The target is a HEAT repeat domain-containing protein from Rhodopirellula. Its binding site is a largely acidic surface of helices and adjoining loops, and the binder is a nanobody with three binding loops, CDR1 to CDR3.

Target sequence: MMSENELSLSELESLARQENVHGKTVDCLLALQSDDEEVRTWAAEVLSGSVEPTADEEEEMAGLLETVLYEGEDGESWSPLASDQLYWTATMLGRLPQIDASTAKVLQELADTSADALASAAKRARSVLGRLGK

Starting nanobody: EVQLVESGGGLVQPGGSLRLSCAASGFTVSDYAMSWVRQAPGKGLEWIGRIYITGDTKYNPSLKSLVTISRDNSKNTLYLQMNSLRAEDTATYYCARESVKGADRFDIWGQGTTVTVSS

The two are predicted to dock like this:
Amino acid sequence: MMSENELSLSELESLARQENVHGKTVDCLLALQSDDEEVRTWAAEVLSGSVEPTADEEEEMAGLLETVLYEGEDGESWSPLASDQLYWTATMLGRLPQIDASTAKVLQELADTSADALASAAKRARSVLGRLGK
Amino acid sequence: EVQLVESGGGLVQPGGSLRLSCAASGFTVSDYAMSWVRQAPGKGLEWIGRIYITGDTKYNPSLKSLVTISRDNSKNTLYLQMNSLRAEDTATYYCARESVKGADRFDIWGQGTTVTVSS
């Protein structure tokens, strides 16, 4: 809620040089919605290689995935930023050793969408579900 | 036969409180995002709020201080708690199952329960 913990560009650049970063997954996922294109780009870089999601982040990631998915369903109008956020959230959930049934249900809903705007995110969700034994 | 059945409506005085129930059958209520919606006489539908599969809630900003949505998974039942009721809260109240996969936002509706706020 309070934004003292929002990641700055310099913090994201620093995280991108690290490995096995814990506790920063949700912050980076939220940074994908920044008004600053450079922040969004570096957040994706950090998510791609630096961050190791933890089990205690699962509930918040599942909530984010569900919120973005259901908030965009009117007229099938997900923005490119929403699509990217869904894609990376699904990717991070796939790095967990296991996920709860409720999380898997939300991923399945994303996997089953036919909206063109979400094609990449839906494909990613299907791949993640396959790796987690679905 | 998938069903939602609302109950708990009735006459209540201004300033009063009321809890509505929505019993689901034919599906597990916690497997879907679920919403409460209302329709005042002569007006359109007004979304009240949603409870997500994860248990998080979101509310219509104009109603947020007056309502709370909850779910009891052991009874397969959704609830709407309403407080500080006013005459403008007089409406038929519906629960509905959210759909992501089609043009329609909701794919299952209850029959509604009527709340009348009157002195």
């Amino acid at each position: 809620m309070m934004s003292e913990n929002e990641l700055s560009l310099s913090e994201l650049e620093s995280l991108a040089r690290q490995e096995n970063v814990h506790g920063k997954t949700v912050d980076c996922l939220l940074a994908l919605q920044s008004d600053d294109e450079e922040v969004r780009t570096w957040a994706a870089e950090v998510l791609s290689g630096s961050v190791e999601p933890t089990a205690d982040e699962e509930e918040e990631m599942a909530g984010l995935l569900e919120t973005v998915l259901y908030e965009g369903e009117d007229g099938e109008s997900w923005s490119p930023l929403a699509s990217d956020q869904l894609y990376w959230t699904a990717t991070m959930l796939g790095r967990l050793p296991q996920i709860d049934a409720s999380t898997a249900k939300v991923l399945q809903e994303l996997a089953d969408t036919s909206a063109d705007a979400l094609a990449s995110a839906a494909k990613r969700a299907r791949s993640v579900l396959g790796r987690l034994g679905k | 036969e998938v069903q939602l059945v609302e109950s708990g409506g009735g006459l209540v005085q201004p300033g009063g409180s009321l809890r509505l129930s929505c019993a689901a059958s034919g599906f597990t209520v916690s497997d879907y995002a679920m919403s409460w919606v209302r329709q005042a006489p002569g007006k359109g539908l007004e979304w009240i709020g949603r409870i997500y599969i994860t248990g998080d809630t979101k509310y219509n900003p104009s109603l947020k201080s007056l309502v709370t949505i909850s779910r009891d998974n052991s009874k397969n039942t959704l609830y709407l708690q309403m407080n500080s009721l006013r005459a403008e809260d007089t409406a038929t109240y519906y629960c509905a199952r959210e759909s992501v996969k089609g043009a329609d936002r909701f794919d299952i509706w209850g029959q509604g329960t009527t709340v009348t706020v009157s002195s």

All structures and outcomes here are computed rather than measured, so read each as a prediction. Numbering is sequential along each chain, not by an antibody scheme. Each variant mutates the template, the best nanobody so far.

## Variant 1

How would R50K, T54N and K101Y change engagement? In CDR2, Arg50 grazes target Tyr70, while Thr54 touches target Ala62 and hydrogen-bonds to Glu66. CDR3's Lys101 forms a salt bridge with target Asp112.

Predicted engagement weakens, with no reliable pose. Losing the salt bridge may contribute.

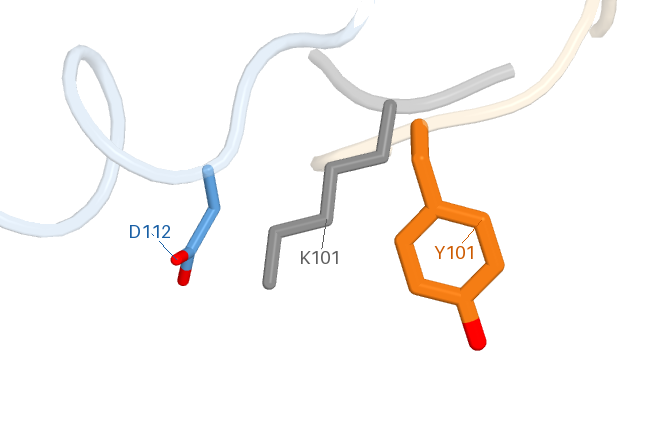
K101Y overlaid on the template's pose near target Asp112, with the old side chain gray, the new orange and the target blue. Throughout, dashed lines are the polar contacts of just the one model drawn; some don't hold up in repeat predictions, and the text doesn't count them.

## Variant 2

Which way does binding move with T54I, K58N and K101G? Thr54 and Lys101 contact the target as above, and CDR2's Lys58 brushes target Glu71.

Downward, in the prediction, and no pose is convincing. The missing hydroxyl and positive charges could matter on this acidic surface.

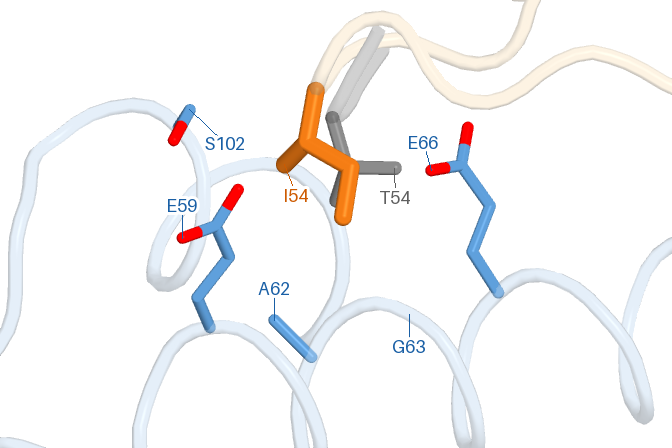
T54I overlaid near target Ala62 and Glu66.

## Variant 3

Should Y52S go into affinity maturation? CDR2's Tyr52 lies against target Glu66, Thr67 and Tyr70.

No; it is predicted to undermine binding, leaving the pose uncertain. Serine is probably too small to replace the ring's packing.

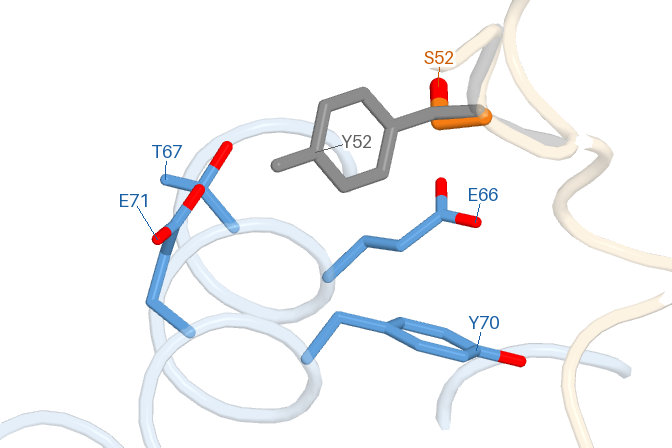
Y52S overlaid near target Glu66, Thr67 and Tyr70.

## Variant 4

Does T54K favor or disfavor binding? Thr54 touches target Ala62 and hydrogen-bonds to Glu66 through both backbone and side chain.

It favors predicted binding and enters the template. Lys54 keeps the backbone bond, forms a salt bridge with target Glu59, hydrogen-bonds to Ser102 and Thr103, and meets Val106. Its length apparently brings a positive charge to partners that threonine cannot reach.

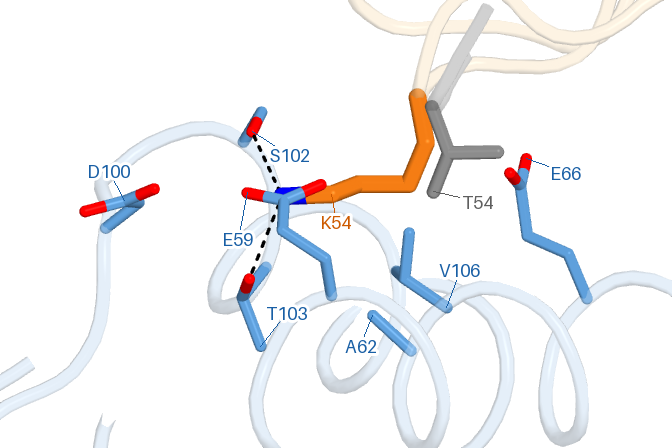
T54K among target Glu59, Glu66, Ser102 and Thr103.

## Variant 5

Are D31E, Y52H and I53R any cause for worry? CDR1's Asp31 pairs with target Lys105, Tyr52 rests on target Tyr70, and CDR2's Ile53 contacts target Glu66, Ser102, Lys105 and Val106.

Yes, predicted binding worsens sharply, without a dependable pose. Arginine near target Lys105 may be repelled, though any of the mutations could be responsible.

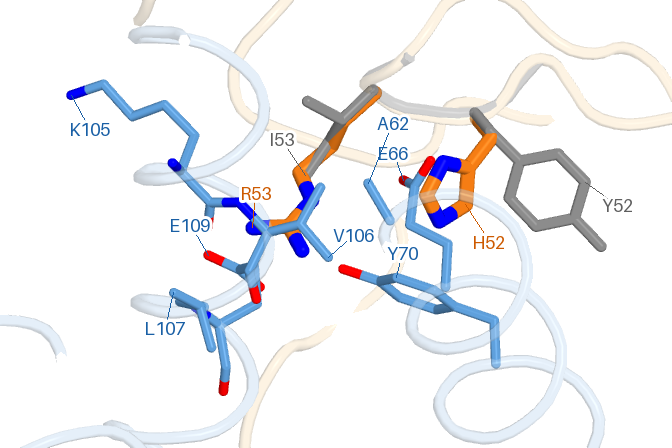
I53R and Y52H overlaid near target Glu66, Tyr70 and Lys105.

## Variant 6

How would R50Y and Y52R alter engagement? Both original residues lean on target Tyr70.

Modeled engagement is far weaker, and the placement is unresolved. Swapping these side chains may spoil the fit around that ring.

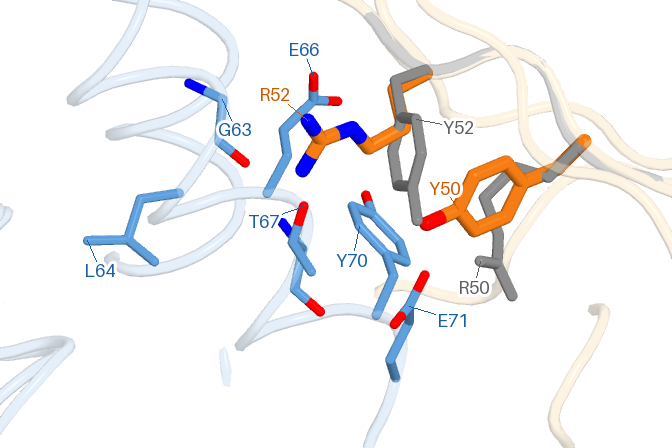
Y52R and R50Y overlaid near target Glu66 and Tyr70.

## Variant 7

Where does binding go with D31Y, I53T and K54F? Asp31 and Ile53 touch target Lys105, while Lys54 pairs with target Glu59.

Steeply downward, by prediction, with no trustworthy pose. One plausible reason is that the aromatic replacements cannot form salt bridges.

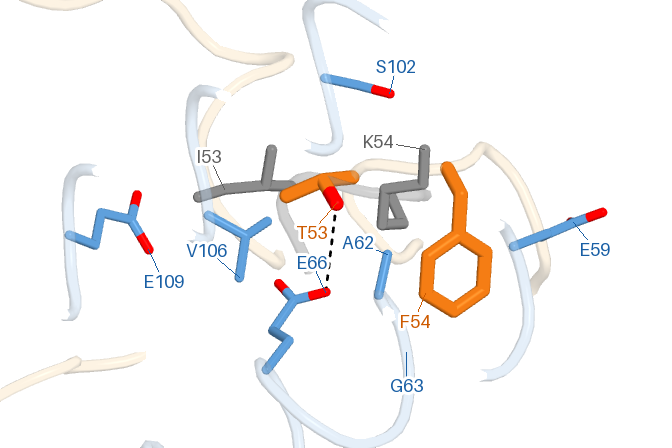
K54F and I53T near target Glu59, Glu66 and Val106.

## Variant 8

Should A33L, K58D and K101R be carried forward? CDR1's Ala33 sits against target Tyr70, while Lys58 and Lys101 pair with target Glu71 and Asp112, respectively.

No; computed binding suffers greatly, and no clear pose emerges. Leucine may crowd target Tyr70, and aspartate may repel Glu71.

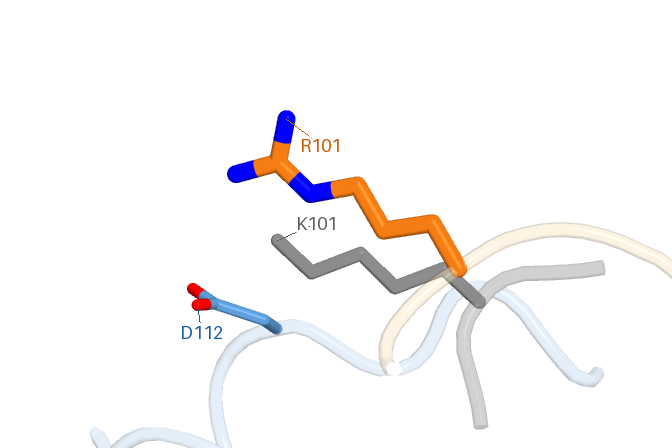
K101R overlaid near target Asp112.

## Variant 9

Do E98L and V100F help or hinder binding? In CDR3, Glu98 touches target Tyr70, and Val100 touches target Leu69, Tyr70 and Thr113.

They help predicted binding, and both join the template. Leu98 still meets target Tyr70. Phe100 keeps valine's partners and adds target Trp78, Glu109 and Asp112, with a backbone hydrogen bond to Glu109. The larger ring plausibly fills this patch better, although neither mutation is tested alone.

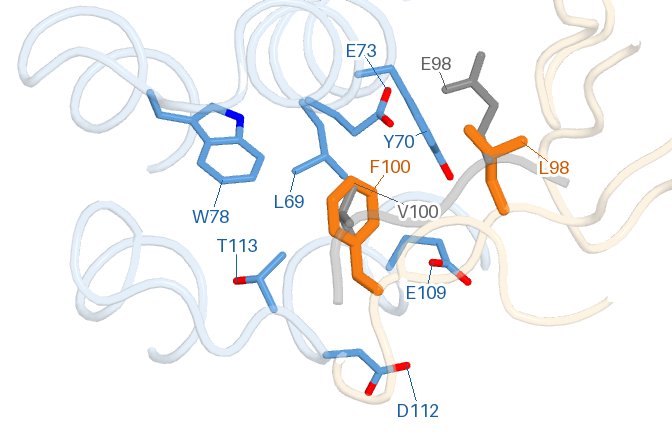
V100F and E98L near target Leu69, Tyr70, Trp78 and Glu109.

## Variant 10

Is there reason for concern over K54S, S99E and F100V? Lys54 reaches target Glu59, CDR3's Ser99 skims target Glu109, and Phe100 covers the patch by target Trp78.

Yes, binding is predicted to be much worse, with no settled pose. The shorter side chains probably give up contacts, and Glu99 may repel target Glu109.

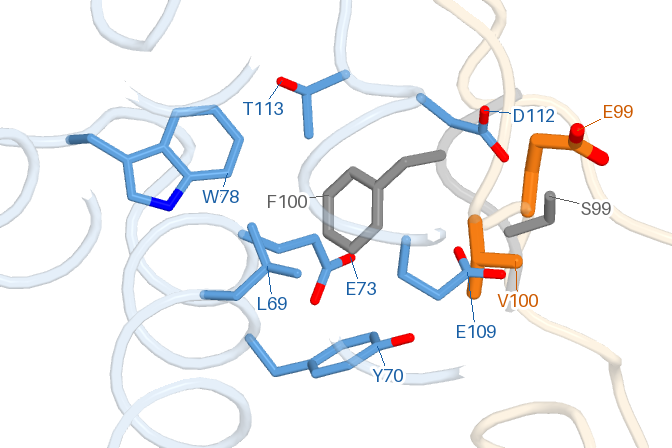
F100V and S99E overlaid near target Trp78 and Glu109.

## Variant 11

What would K54Y and R105W do to engagement? Lys54 bonds with target Glu59, Ser102 and Thr103, and CDR3's Arg105 touches target Glu73.

They greatly weaken modeled engagement, leaving the pose in doubt. Removing positive charges beside acidic residues is a likely cost.

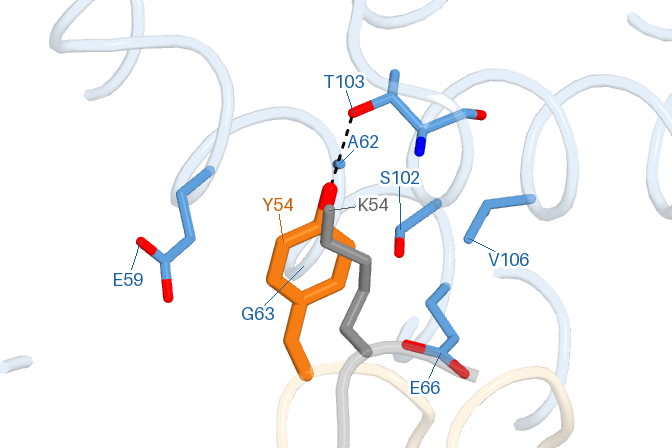
K54Y near target Glu59, Ser102 and Thr103.

## Variant 12

Which direction does binding take with A103G? CDR3's Ala103 has no consistent target contact.

Downward, the prediction says. Gly103 also lacks steady contact, while binder Arg50 and Lys58 lose salt bridges to target Asp74. Glycine may loosen the loop, but direct contacts offer no explanation.

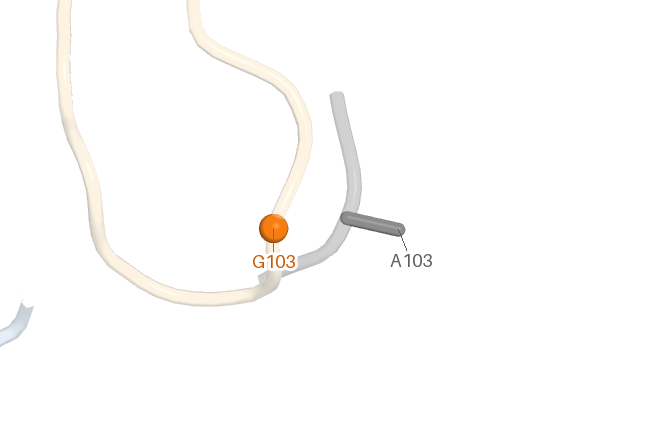
A103G, with no target residue close enough to draw.

## Variant 13

Do K54R and F100K belong in affinity maturation? Lys54 pairs with target Glu59, and Phe100 nestles against target Leu69, Tyr70 and Trp78.

No; predicted binding falls heavily, with no credible pose. Lysine probably suits the hydrophobic patch poorly, and arginine may not reproduce Lys54's geometry.

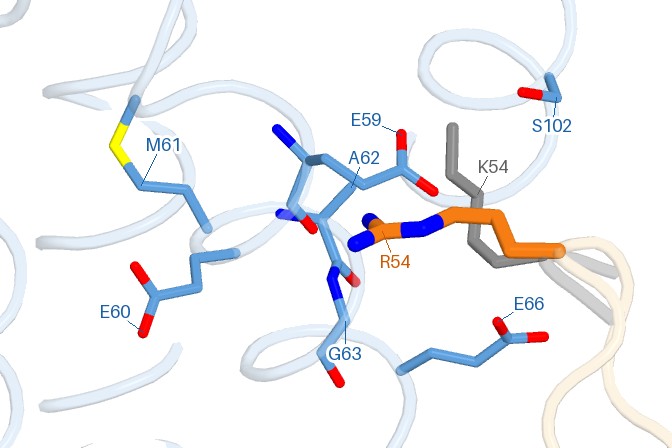
K54R overlaid near target Glu59, Glu66 and Ser102.

## Variant 14

Does K101H favor or disfavor binding? In this template, Lys101 rests against target Asp112.

It strongly disfavors predicted binding. Yet His101 hydrogen-bonds to target Asp112, and Lys54 gains a salt bridge to target Asp100. The contacts do not explain the drop, though histidine's usual lack of charge might matter.

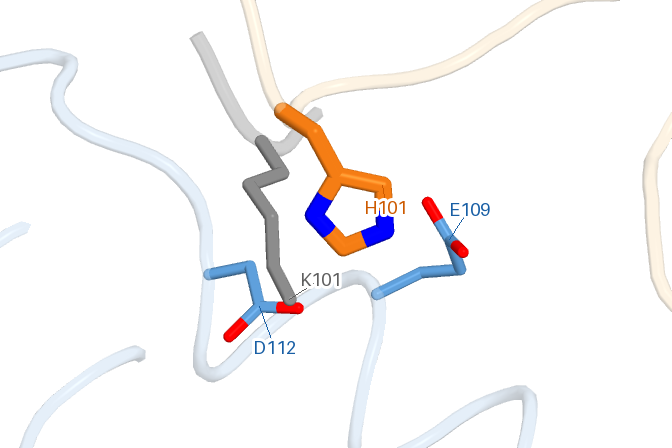
K101H near target Glu109 and Asp112.

## Variant 15

Should V29I, D56N and L98E worry us? CDR1's Val29 and CDR2's Asp56 make no lasting target contact, while Leu98 touches target Tyr70.

No, they enhance predicted binding and give the new template. Ile29 and Asn56 still lack steady contacts, and Glu98 touches target Tyr70. Lys54 gains packing against target Glu66, while the salt bridges to target Asp74 disappear, suggesting that these are dispensable. Removing Asp56's charge may help, but the cause is unclear.

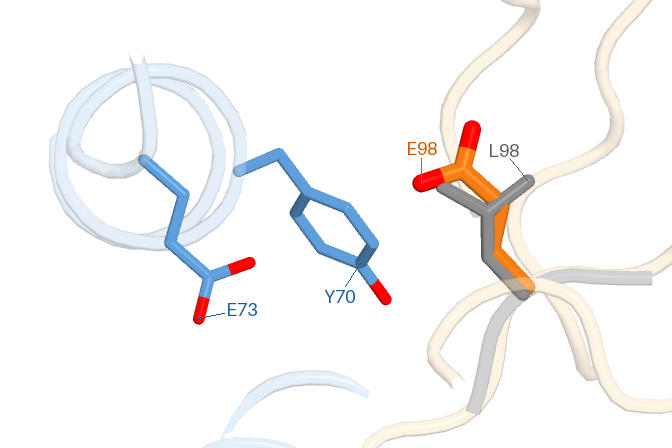
L98E near target Tyr70 and Glu73.

## Variant 16

How would R50L and I53Y affect engagement? Arg50 lies on target Tyr70, and Ile53 fits against target Ser102, Lys105 and Val106.

Computed engagement weakens markedly, with no secure pose. Tyrosine may be too bulky here, and leucine lacks arginine's reach and charge.

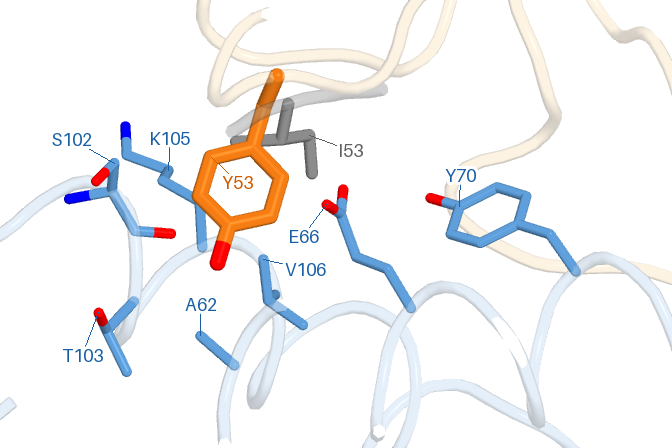
I53Y overlaid near target Ser102, Lys105 and Val106.

## Variant 17

Which way does E98R move binding? Glu98 sits against target Tyr70.

Far downward, by prediction. Arg98 keeps that contact and gains a salt bridge with target Glu73, but Phe100 loses its backbone bond to target Glu109 and Lys54 its packing against target Glu66. The longer side chain may shift the surrounding interface.

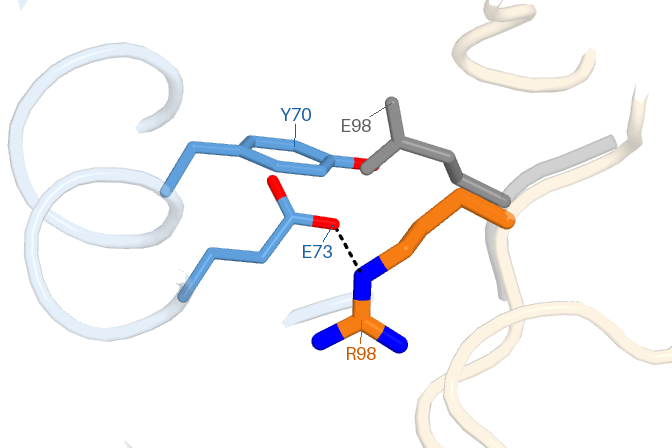
E98R near target Tyr70 and Glu73.

## What the target wants

Variant 15 is the best design, with far better predicted binding than the start. It carries V29I, T54K, D56N and V100F.

Final sequence: EVQLVESGGGLVQPGGSLRLSCAASGFTISDYAMSWVRQAPGKGLEWIGRIYIKGNTKYNPSLKSLVTISRDNSKNTLYLQMNSLRAEDTATYYCARESFKGADRFDIWGQGTTVTVSS

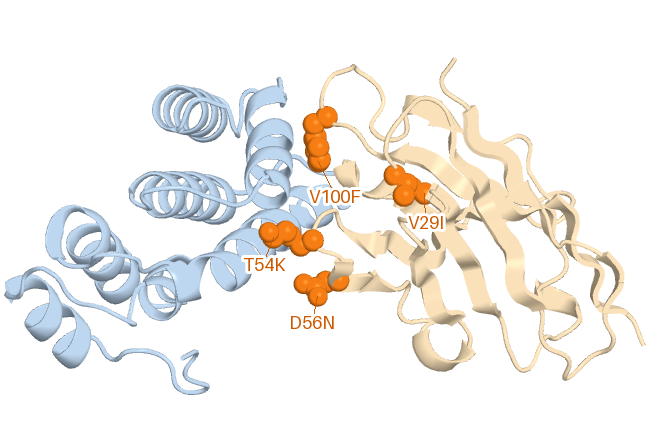
The final complex, with the target pale blue, the binder pale orange and side chains that differ from the start as orange spheres.

The predictions favor lysine at binder position 54, reaching target Glu59, Ser102 and Thr103; this is the only gain traced to a single mutation. They also appear to favor phenylalanine at position 100, against target Leu69, Tyr70 and Trp78.

Binder Tyr52 supplies an aromatic ring against target Tyr70, which binder Ala33, Arg50 and Glu98 also touch. Binder Ile53 adds hydrophobic packing and a backbone bond to target Glu66. Around them, binder Asp31, Lys58, Lys101 and Arg105 face opposite charges on target Lys105, Glu71, Asp112 and Glu73, respectively.

The predictions argue directly against Y52S, E98R, K101H and A103G. Less certainly, since the mutations come in groups, they discourage replacing binder Arg50, Ile53, Lys54 or Phe100. They favor positive charge only where it fits: even on this acidic surface, a new salt bridge can accompany much weaker modeled binding.